# Tuning a nanobody's interface with MutT

The target is MutT, a gammaproteobacterial 8-oxo-dGTP pyrophosphatase of the NUDIX family, and the binder is a 122-residue nanobody. Every structure and every change in binding described here is a computed prediction, not a measurement.

Target sequence: MSSTEVFKTLNQVQETLSPFRPRKRWFRRWVKRSAVAMLVRDGKAGPEVLMIKRAEREGDRWSGHMAFPGGRMETDDQHSKATAERETREEIGVDPAKVGHCIGRLSDIMTQPHSGLRPMVITPYVYALKRFPEPRPNYEVDEVIWVPLNFLADEGNREKMIWEKGRLKIELSCYWYQERRIWGLSLAMLDELVSLFQ

Starting nanobody: QVQLVETGGGLVQAGGSLRLSCAASGNNFKIPVMGWYRQAPGKQRELVAAISSGGFINYADSVQGRFTISRDNAKNAVYLQMNSLTPEDTAVYFCNAEVLFDDPPLLSVEYWGQGTQVTVSS

Predicted starting complex, target first:
Amino acid sequence: MSSTEVFKTLNQVQETLSPFRPRKRWFRRWVKRSAVAMLVRDGKAGPEVLMIKRAEREGDRWSGHMAFPGGRMETDDQHSKATAERETREEIGVDPAKVGHCIGRLSDIMTQPHSGLRPMVITPYVYALKRFPEPRPNYEVDEVIWVPLNFLADEGNREKMIWEKGRLKIELSCYWYQERRIWGLSLAMLDELVSLFQ
Amino acid sequence: QVQLVETGGGLVQAGGSLRLSCAASGNNFKIPVMGWYRQAPGKQRELVAAISSGGFINYADSVQGRFTISRDNAKNAVYLQMNSLTPEDTAVYFCNAEVLFDDPPLLSVEYWGQGTQVTVSS
């Protein structure tokens, strides 16, 4: 079964994002704020997005999950874009504003990270990279990988998974890329990006 | 899984009052933000008032001082007391909720009621 080639170049990603009007949550000041950086470069099979595998930690709900660099907004961040850039520098030693530039953002996502915590709004920012220096992952990051956007755009690659908590079992969508599972909030962000070409 | 049930619309003379109610039914969710939007014929849907589960409130400028939003977190209900109504308040009013399901704790889902007509006569 041949893959669908929706994306040819990074310029195409930028052109698609330029007219996009992301949904911004007006109540974001009432909740915790976070930001992530979706770093995109040209690859052999079209544009690729950088993802990280979070380090394995006992008792950590996010242990081993595929995510984007990012984290919680701090008081010294002027805005959430600064949060995404700072966290990327801290987590993988790469400054997206120096090795590339922001080409847009995606819609705000609201989620509840843990029982008893306040809701959180996450803003994804998309960066086009011209070069990518060797990453220097910190203790929170197990590996850095590049995932082709065309792999994520091919519905033939989309699979099902069972999410479980106690007795509760829920069927969710996912992708498996080179034995790494992409699902949850990260997949939601990728799905919005891919949907812009449809 | 979540249904928003609205009550309280109707016809009222200018200067009068109405109280809108909306309750969310269902289980295993939290609602960080509830509120009311309205849409008059030929116009875009606009925010009227919203309230967080923690009690933060946002009013549209056009209703500030005349409308009061409140909520009952135990009932997952939101109320809009509308006083000093004018013909410009005539619209369909929609209940809105941002819902977070407990499991899995992924994305919020936005739900809308079917709308209730409010008509203010001169």
């Amino acid at each position: 079964m041949s893959s669908t080639e929706v994306f040819k170049t990074l310029n195409q990603v930028q052109e698609t994002l330029s007219p996009f009007r992301p949904r911004k949550r007006w109540f974001r000041r009432w909740v915790k704020r976070s930001a992530v950086a979706m770093l995109v470069r040209d690859g052999k099979a079209g544009p690729e997005v950088l993802m990280i595998k979070r380090a394995e930690r006992e008792g950590d709900r996010w242990s081993g999950h595929m995510a984007f660099p990012g984290g919680r907004m701090e008081t010294d961040d002027q805005h959430s874009k600064a949060t995404a850039e700072r966290e990327t520098r801290e987590e993988i030693g790469v400054d997206p504003a120096k090795v590339g530039h922001c080409i847009g953002r995606l819609s705000d996502i609201m989620t509840q990270p843990h029982s008893g915590l306040r809701p959180m709004v996450i803003t994804p920012y998309v960066y086009a990279l011209k070069r990518f220096p060797e990453p220097r992952p910190n203790y929170e990051v197990d590996e850095v990988i590049w995932v082709p956007l065309n792999f994520l755009a091919d519905e033939g690659n989309r699979e099902k998974m069972i999410w479980e908590k106690g007795r509760l079992k829920i069927e969710l969508s996912c992708y498996w890329y080179q034995e790494r599972r992409i699902w949850g909030l990260s997949l939601a962000m990728l799905d919005e990006l891919v949907s812009l070409f449809q | 899984q979540v249904q928003l049930v609205e009550t309280g619309g109707g016809l009222v003379q200018a200067g009068g009052s109405l109280r809108l109610s909306c309750a969310a039914s269902g289980n295993n969710f939290k609602i960080p933000v509830m509120g009311w939007y309205r849409q008059a014929p030929g116009k875009q849907r606009e925010l009227v008032a919203a309230i967080s589960s923690g009690g933060f409130i946002n009013y549209a400028d056009s209703v500030q001082g005349r409308f009061t939003i409140s909520r009952d977190n135990a009932k997952n209900a939101v109320y809009l007391q509308m006083n000093s109504l004018t013909p410009e308040d005539t619209a369909v009013y929609f209940c809105n909720a941002e819902v977070l399901f407990d499991d899995p704790p992924l994305l919020s889902v936005e739900y809308w009621g079917q709308g209730t007509q409010v008509t203010v006569s001169s």

Residues are numbered sequentially along each chain, without an antibody numbering scheme.

In the starting complex, the nanobody's Val33 in CDR1 and Ala50, Ser52, Phe56 and Asn58 in CDR2 cover an aromatic patch formed by the target's Trp26, Phe27 and Trp30. CDR3 follows the target strand from Ile109 to Thr111, making backbone hydrogen bonds, and reaches toward the target's Trp163 and Ala188. The nanobody's Glu98, Asp103 and Glu110 form salt bridges with basic target residues.

Each variant is built on the current lead, the best design so far, and compared with it.

## Lys30→Asn

According to the structural model, Lys30→Asn greatly increases binding to the target. This CDR1 lysine only grazes the target's Gln112 and Gly116, and asparagine likewise just brushes Gln112. Elsewhere, the nanobody's Pro32 gains contact with the target's Trp30 and its Phe56 with Arg29, while its Leu107 loses Leu185.

A shorter, neutral side chain may let the loop settle better, though the local contacts do not explain so large an effect. This variant becomes the current lead.

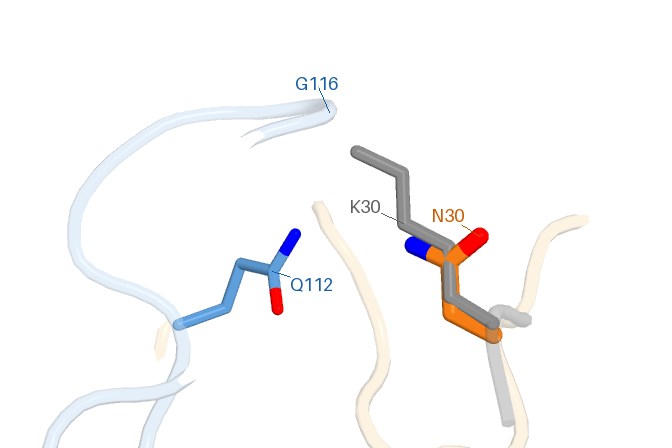
Lys30→Asn beside the target's Gln112 and Gly116, with the old side chain in gray, the new one in orange and target residues in blue. Throughout, dashed lines are the polar contacts of just the one model drawn; only those that persist from model to model count as bonds in the text.

## Ser53→Asp

The predicted grip of the Ser53→Asp variant on the target loosens sharply. Serine in CDR2 lies at the edge of the target's Trp30, whereas aspartate finds no stable partner. The contacts that the nanobody's Pro32 and Phe56 have just gained also disappear, although others form around the aromatic patch. A carboxylate is probably a poor neighbor for this largely nonpolar surface. Ser53 stays.

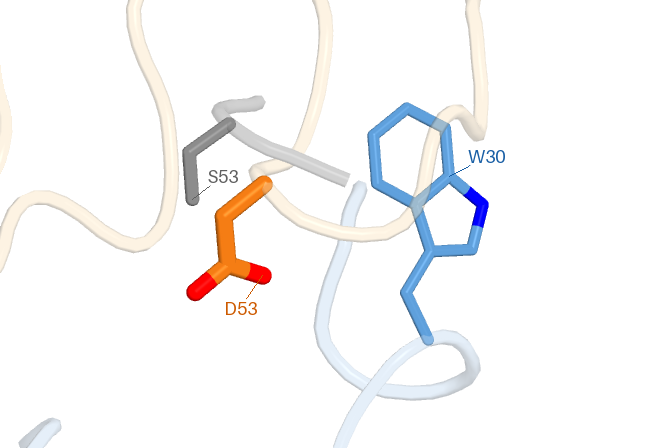
Ser53→Asp next to the target's Trp30.

## Phe56→Trp

When Phe56→Trp is introduced, the modelled complex is much weaker. Phenylalanine in CDR2 rests against the target's Arg29 and Trp30. With tryptophan, the nanobody cannot be placed reliably, so there are no new contacts to interpret. The larger double ring may not fit here, and the lead keeps Phe56.

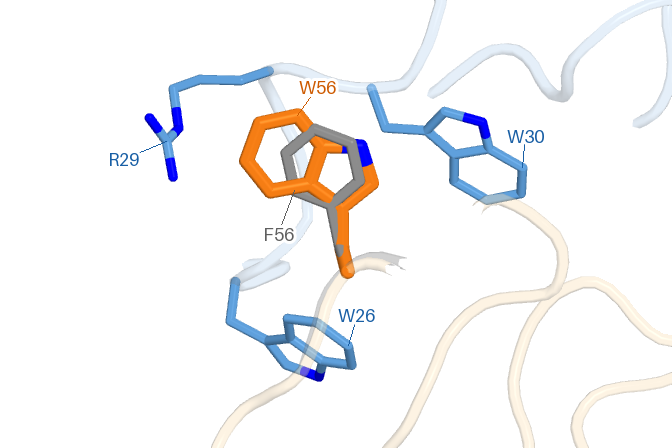
Phe56→Trp, overlaid on the earlier design's pose, with the target's Trp26, Arg29 and Trp30.

## Asp103→Asn

The model suggests that Asp103→Asn leaves affinity far lower than before. This CDR3 aspartate lies against the target's Trp163 and forms a salt bridge with its Lys165. The asparagine variant has no trustworthy binding geometry. Because the two side chains are nearly the same size, the missing negative charge is the likely cause. Asp103 is retained.

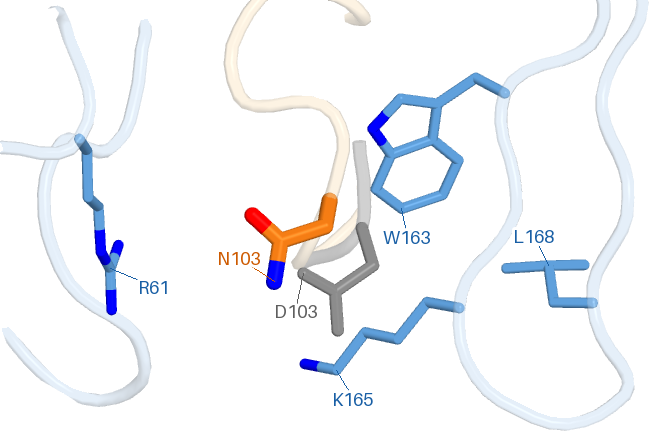
Asp103→Asn among the target's Arg61, Trp163, Lys165 and Leu168.

## Pro32→Met

According to the structural model, Pro32→Met greatly decreases binding. The CDR1 proline nestles among the target's Trp30, Met110 and Pro119, and its replacement leaves the position of the nanobody uncertain. Methionine is also nonpolar, but longer and more flexible, which suggests that proline's compact shape or its restraint of the backbone matters. Pro32 stays.

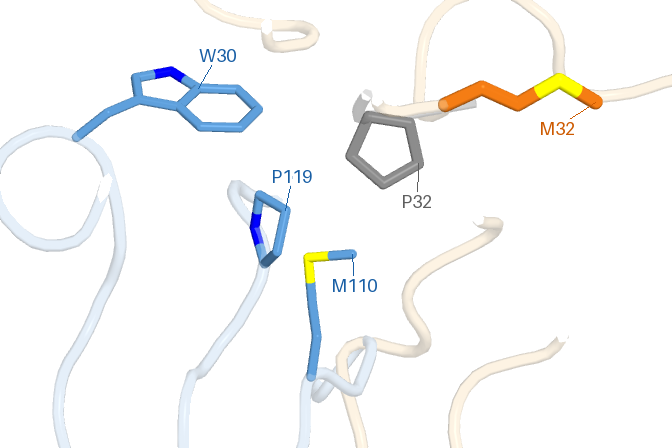
Pro32→Met, superimposed on the earlier design's pose, with the target's Trp30, Met110 and Pro119.

## Leu106→Tyr

The predicted grip of the Leu106→Tyr variant neither tightens nor loosens appreciably. Leucine in CDR3 contacts the target's Leu172 and Gly184, while tyrosine meets its Arg61 and Trp62 instead. The backbone hydrogen bond to the target's Thr111 survives.

Nearby, the nanobody's Asp103 loses Trp163 and its salt bridge with Lys165, but its Asp102 gains a salt bridge with Arg61. The gains and losses appear to cancel, and the lead keeps Leu106.

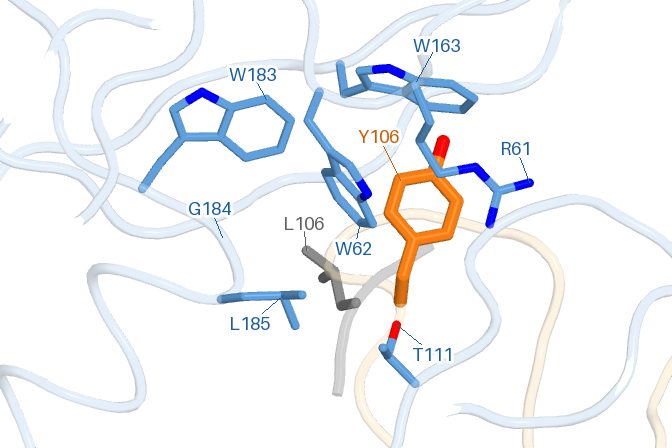
Leu106→Tyr with target residues including Arg61, Trp62, Thr111 and Gly184.

## Leu107→Pro

When Leu107→Pro is introduced, the complex is predicted to be much tighter. In the current lead, this CDR3 leucine has firm contact only with the target's Ala188. Proline adds the target's Ile109 and Leu185, which leucine had reached in the starting design. The nanobody's Pro104 also shifts from the target's Ile170 to Trp183.

The compact ring seems to suit this nonpolar spot between strand and helix, and it may hold CDR3 in its bound shape. The variant, carrying Asn30 and Pro107, becomes the current lead.

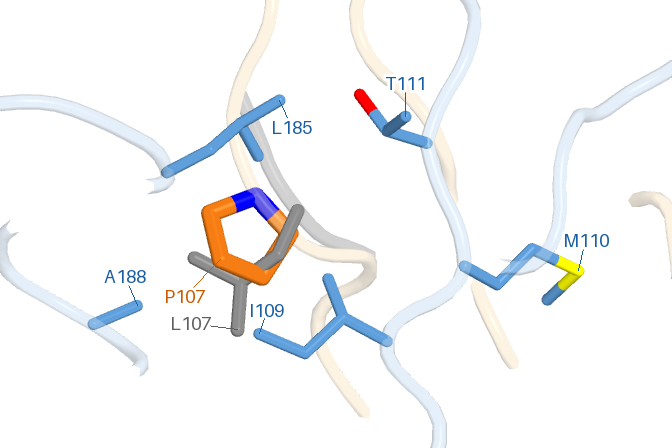
Leu107→Pro with the target's Ile109, Met110, Thr111, Leu185 and Ala188.

## Asp102→Pro

The model suggests that Asp102→Pro leaves affinity about where it was. This CDR3 aspartate only skims the target's Arg61, Gln112 and Ser115. With proline, the backbone accepts a hydrogen bond from Arg61. Unlike the charge at neighboring position 103, this one appears dispensable, but removing it offers no clear advantage. Asp102 remains.

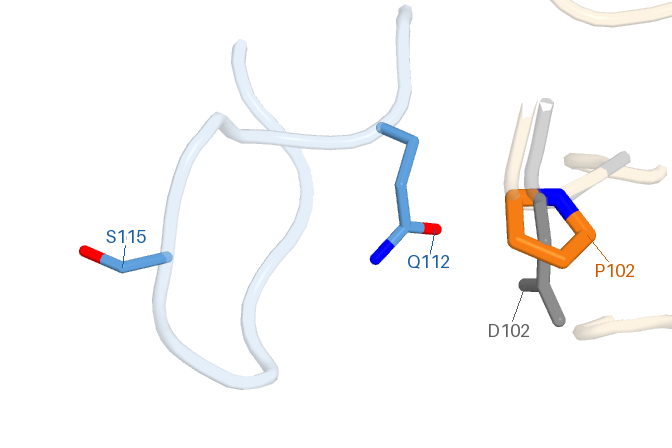
Asp102→Pro near the target's Gln112 and Ser115.

## Phe56→Tyr

According to the structural model, Phe56→Tyr leaves binding essentially unaffected. Both rings lie against the target's Trp30, and the added hydroxyl finds no new partner. Together with the tryptophan variant, this suggests that the position accepts a single aromatic ring more readily than a fused pair. The lead is unchanged.

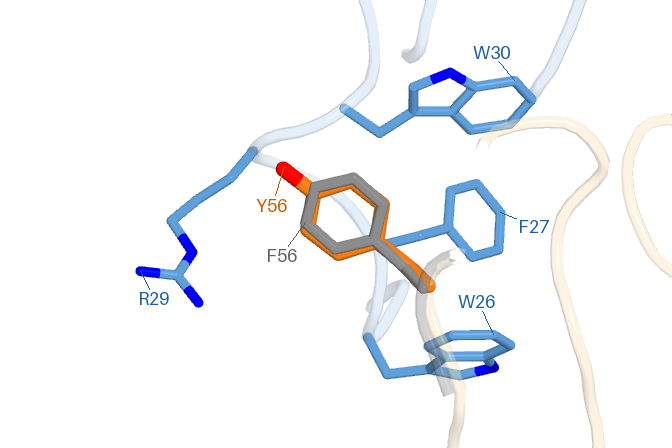
Phe56→Tyr beside the target's Trp26, Phe27, Arg29 and Trp30.

## Ala50→Gly

The modelled grip of the Ala50→Gly variant stays about the same. Alanine's methyl group in CDR2 touches the target's Trp26, which glycine hardly reaches. However, the nanobody's Val33, Leu47 and Phe56 all gain contact with that tryptophan, plausibly making up for the loss. Ala50 is kept.

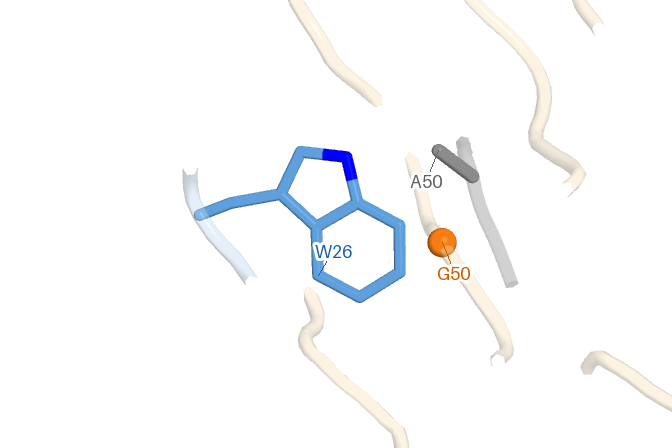
Ala50→Gly facing the target's Trp26.

## Val33→Ile

When Val33→Ile is introduced, the predicted complex is scarcely different in strength. Valine in CDR1 contacts the target's Phe27, and the slightly longer isoleucine reaches Trp26 as well. Either branched, nonpolar side chain seems to suit the aromatic patch, and an extra contact need not bring a benefit. Val33 stays.

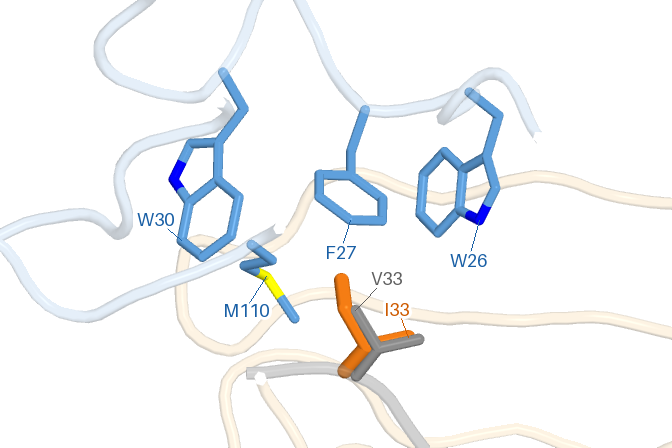
Val33→Ile among the target's Trp26, Phe27, Trp30 and Met110.

## Ser53→Ala

The model suggests that Ser53→Ala leaves affinity roughly as before. Alanine makes fuller contact with the target's Trp30 than serine does. Meanwhile, a hydrogen bond that the current lead makes between its Asn30 and the target's Gln112 is lost. The serine hydroxyl appears unnecessary, but with no clear gain the lead keeps it.

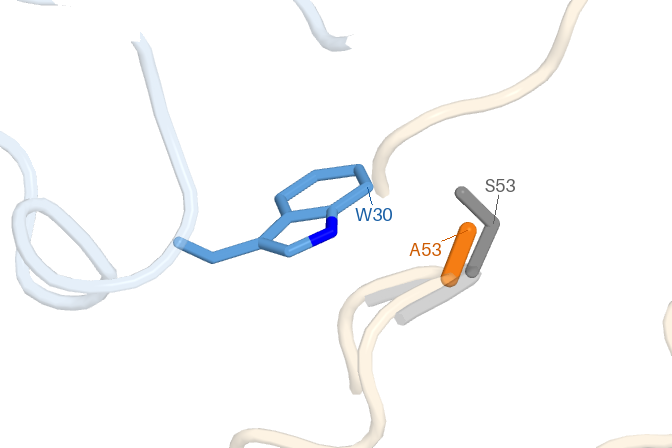
Ser53→Ala alongside the target's Trp30.

## Ser53→Ile

According to the structural model, Ser53→Ile decreases binding. Isoleucine presses against the target's Trp30, where serine makes only a glancing contact, and the nanobody's Asn30 again loses its hydrogen bond to Gln112. Alanine loses that bond without a penalty, so isoleucine's bulk or branching is the more likely problem. The mutation is dropped.

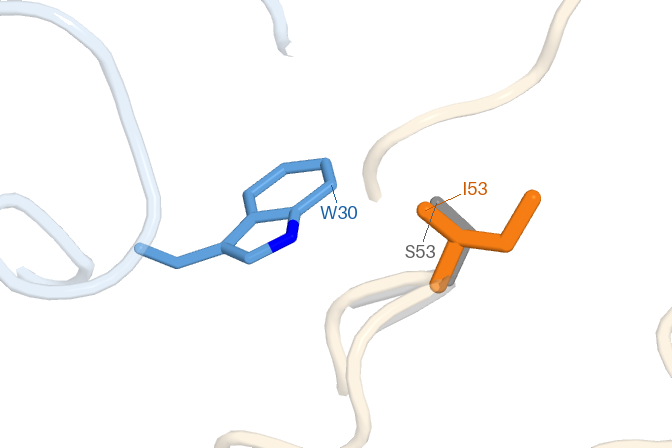
Ser53→Ile with the target's Trp30.

## Leu100→Tyr

The computed grip of the Leu100→Tyr variant loosens considerably. This CDR3 leucine fits among the target's Met110, Thr111, Gln112 and Pro119. Tyrosine keeps most of those neighbors but loses Thr111, and the nanobody's Pro32 parts from the target's Trp30. A long, flat ring probably fills the space less well than leucine and may disturb the adjacent CDR1. Leu100 is retained.

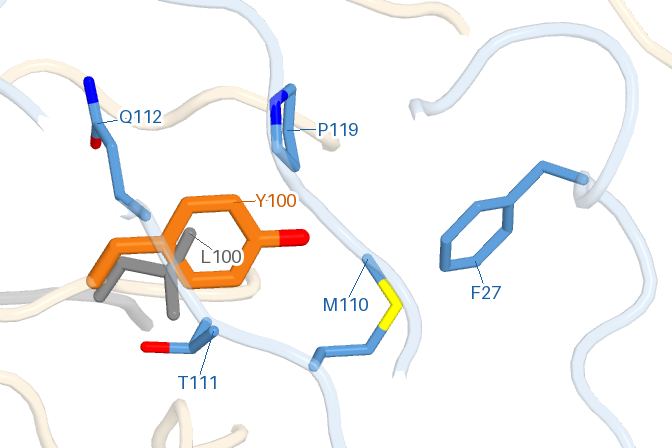
Leu100→Tyr amid the target's Phe27, Met110, Thr111, Gln112 and Pro119.

## Pro107→Glu

When Pro107→Glu is introduced, the modelled complex is weaker. Proline sits snugly against the target's Ile109, Leu185 and Ala188, while glutamate only brushes them and the nearby Met110 and Thr111. Neighboring CDR3 residues rearrange their contacts, and the nanobody's Asn30 loses its hydrogen bond. A flexible, charged side chain probably gives up both the nonpolar fit and the loop restraint. Pro107 stays.

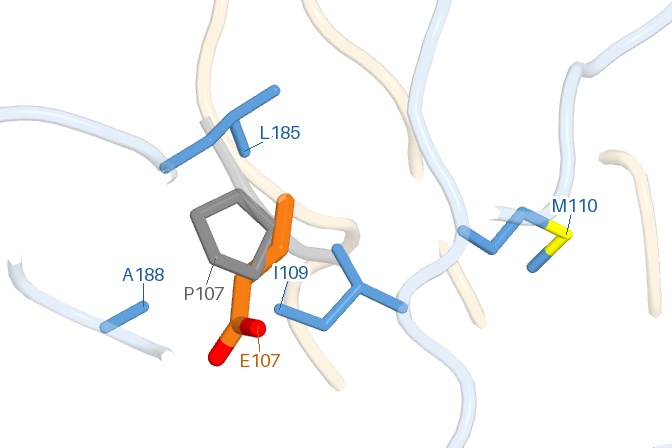
Pro107→Glu near the target's Ile109, Met110, Leu185 and Ala188.

## Ala50→Trp

The model suggests that Ala50→Trp leaves affinity much lower than before. Tryptophan contacts the target's Trp26, as alanine does, but the nanobody's Asn58 loses that ring and its Asn30 loses the bond to Gln112. Since glycine is tolerated, the likely explanation is that Trp26 needs room, which a large side chain takes away. The lead keeps Ala50.

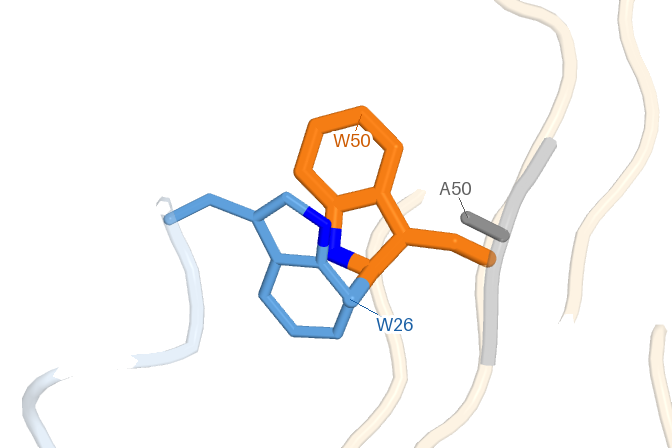
Ala50→Trp against the target's Trp26.

## Leu100→Asp

According to the structural model, Leu100→Asp sharply decreases binding. Aspartate stays beside the target's Gln112 and hydrogen-bonds to its backbone, but gives up leucine's contacts with Met110, Thr111 and Pro119. The nanobody's Pro32 also loses Trp30, and its Glu98 loses the salt bridge to Arg23.

The new hydrogen bond and some added contacts at the aromatic patch apparently cannot compensate. As with tyrosine, the result points to a need for leucine's shape and nonpolar character, and Leu100 remains.

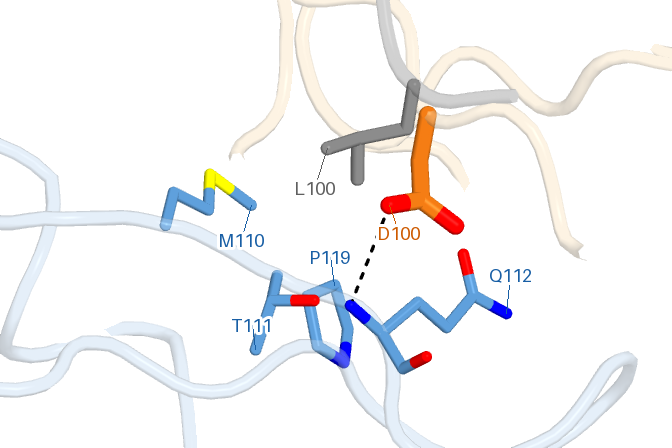
Leu100→Asp with the target's Met110, Thr111, Gln112 and Pro119.

## Ser53→Val

The predicted grip of the Ser53→Val variant loosens. Like isoleucine, valine turns serine's light touch on the target's Trp30 into a firmer contact, while the nanobody's Asn30 loses its hydrogen bond. Both residues branch close to the backbone, which may crowd the site or strain the CDR2 turn. Ser53 is kept.

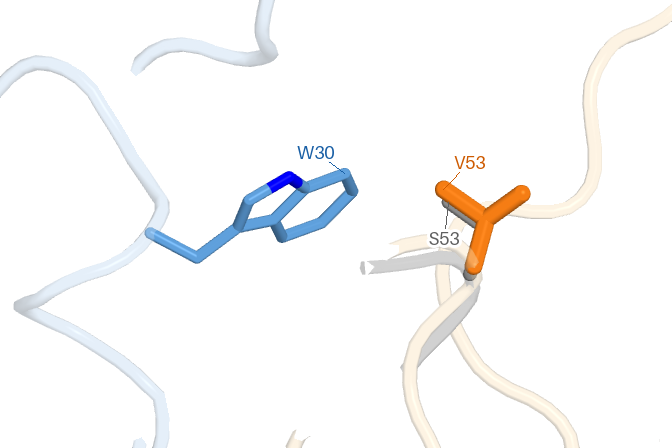
Ser53→Val adjacent to the target's Trp30.

## The resulting design

The best design overall carries Lys30→Asn + Leu107→Pro. It is predicted to bind far better than the starting nanobody, and its interface is modelled with confidence.

Final nanobody: QVQLVETGGGLVQAGGSLRLSCAASGNNFNIPVMGWYRQAPGKQRELVAAISSGGFINYADSVQGRFTISRDNAKNAVYLQMNSLTPEDTAVYFCNAEVLFDDPPLPSVEYWGQGTQVTVSS

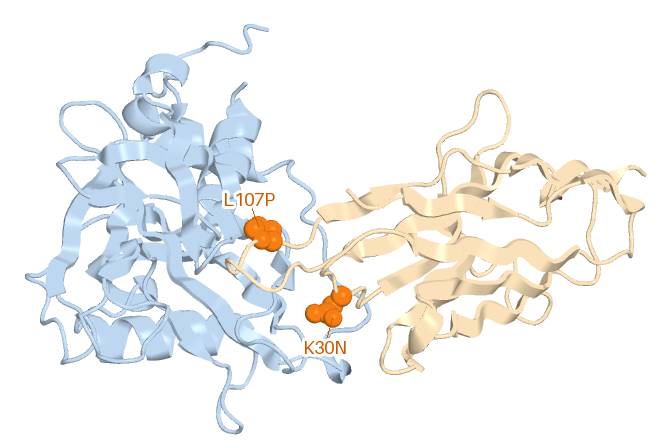
The whole final complex, with the target in pale blue, the nanobody in pale orange and the side chains that differ from the start as orange spheres.

## What this target wants from a binder

Along the target's Ile109–Thr111 strand and its surroundings, the predictions favor closely fitting nonpolar side chains: proline at binder position 32, leucine at 100 and proline at 107. The backbone of the binder's Leu106 and Ser108 hydrogen-bonds to this strand, and position 106 also accepts tyrosine. Nearby, asparagine is preferred to lysine at binder position 30, where it can hydrogen-bond to the target's Gln112.

At the target's aromatic patch, the predictions favor modest size: valine or isoleucine at binder position 33, alanine or glycine at 50, serine or alanine at 53, and phenylalanine or tyrosine at 56.

They also favor aspartate at binder position 103, which pairs with the target's Arg61 and Lys165 in the final model. The binder's Glu98 forms salt bridges with Arg23 and Arg25, and its Glu110 with Arg23, although neither glutamate is tested by mutation.

The binder substitutions that the predictions argue against are tryptophan at 50 or 56, valine or isoleucine at 53, methionine at 32, tyrosine at 100, a negative charge at 53, 100 or 107, and neutral asparagine at 103.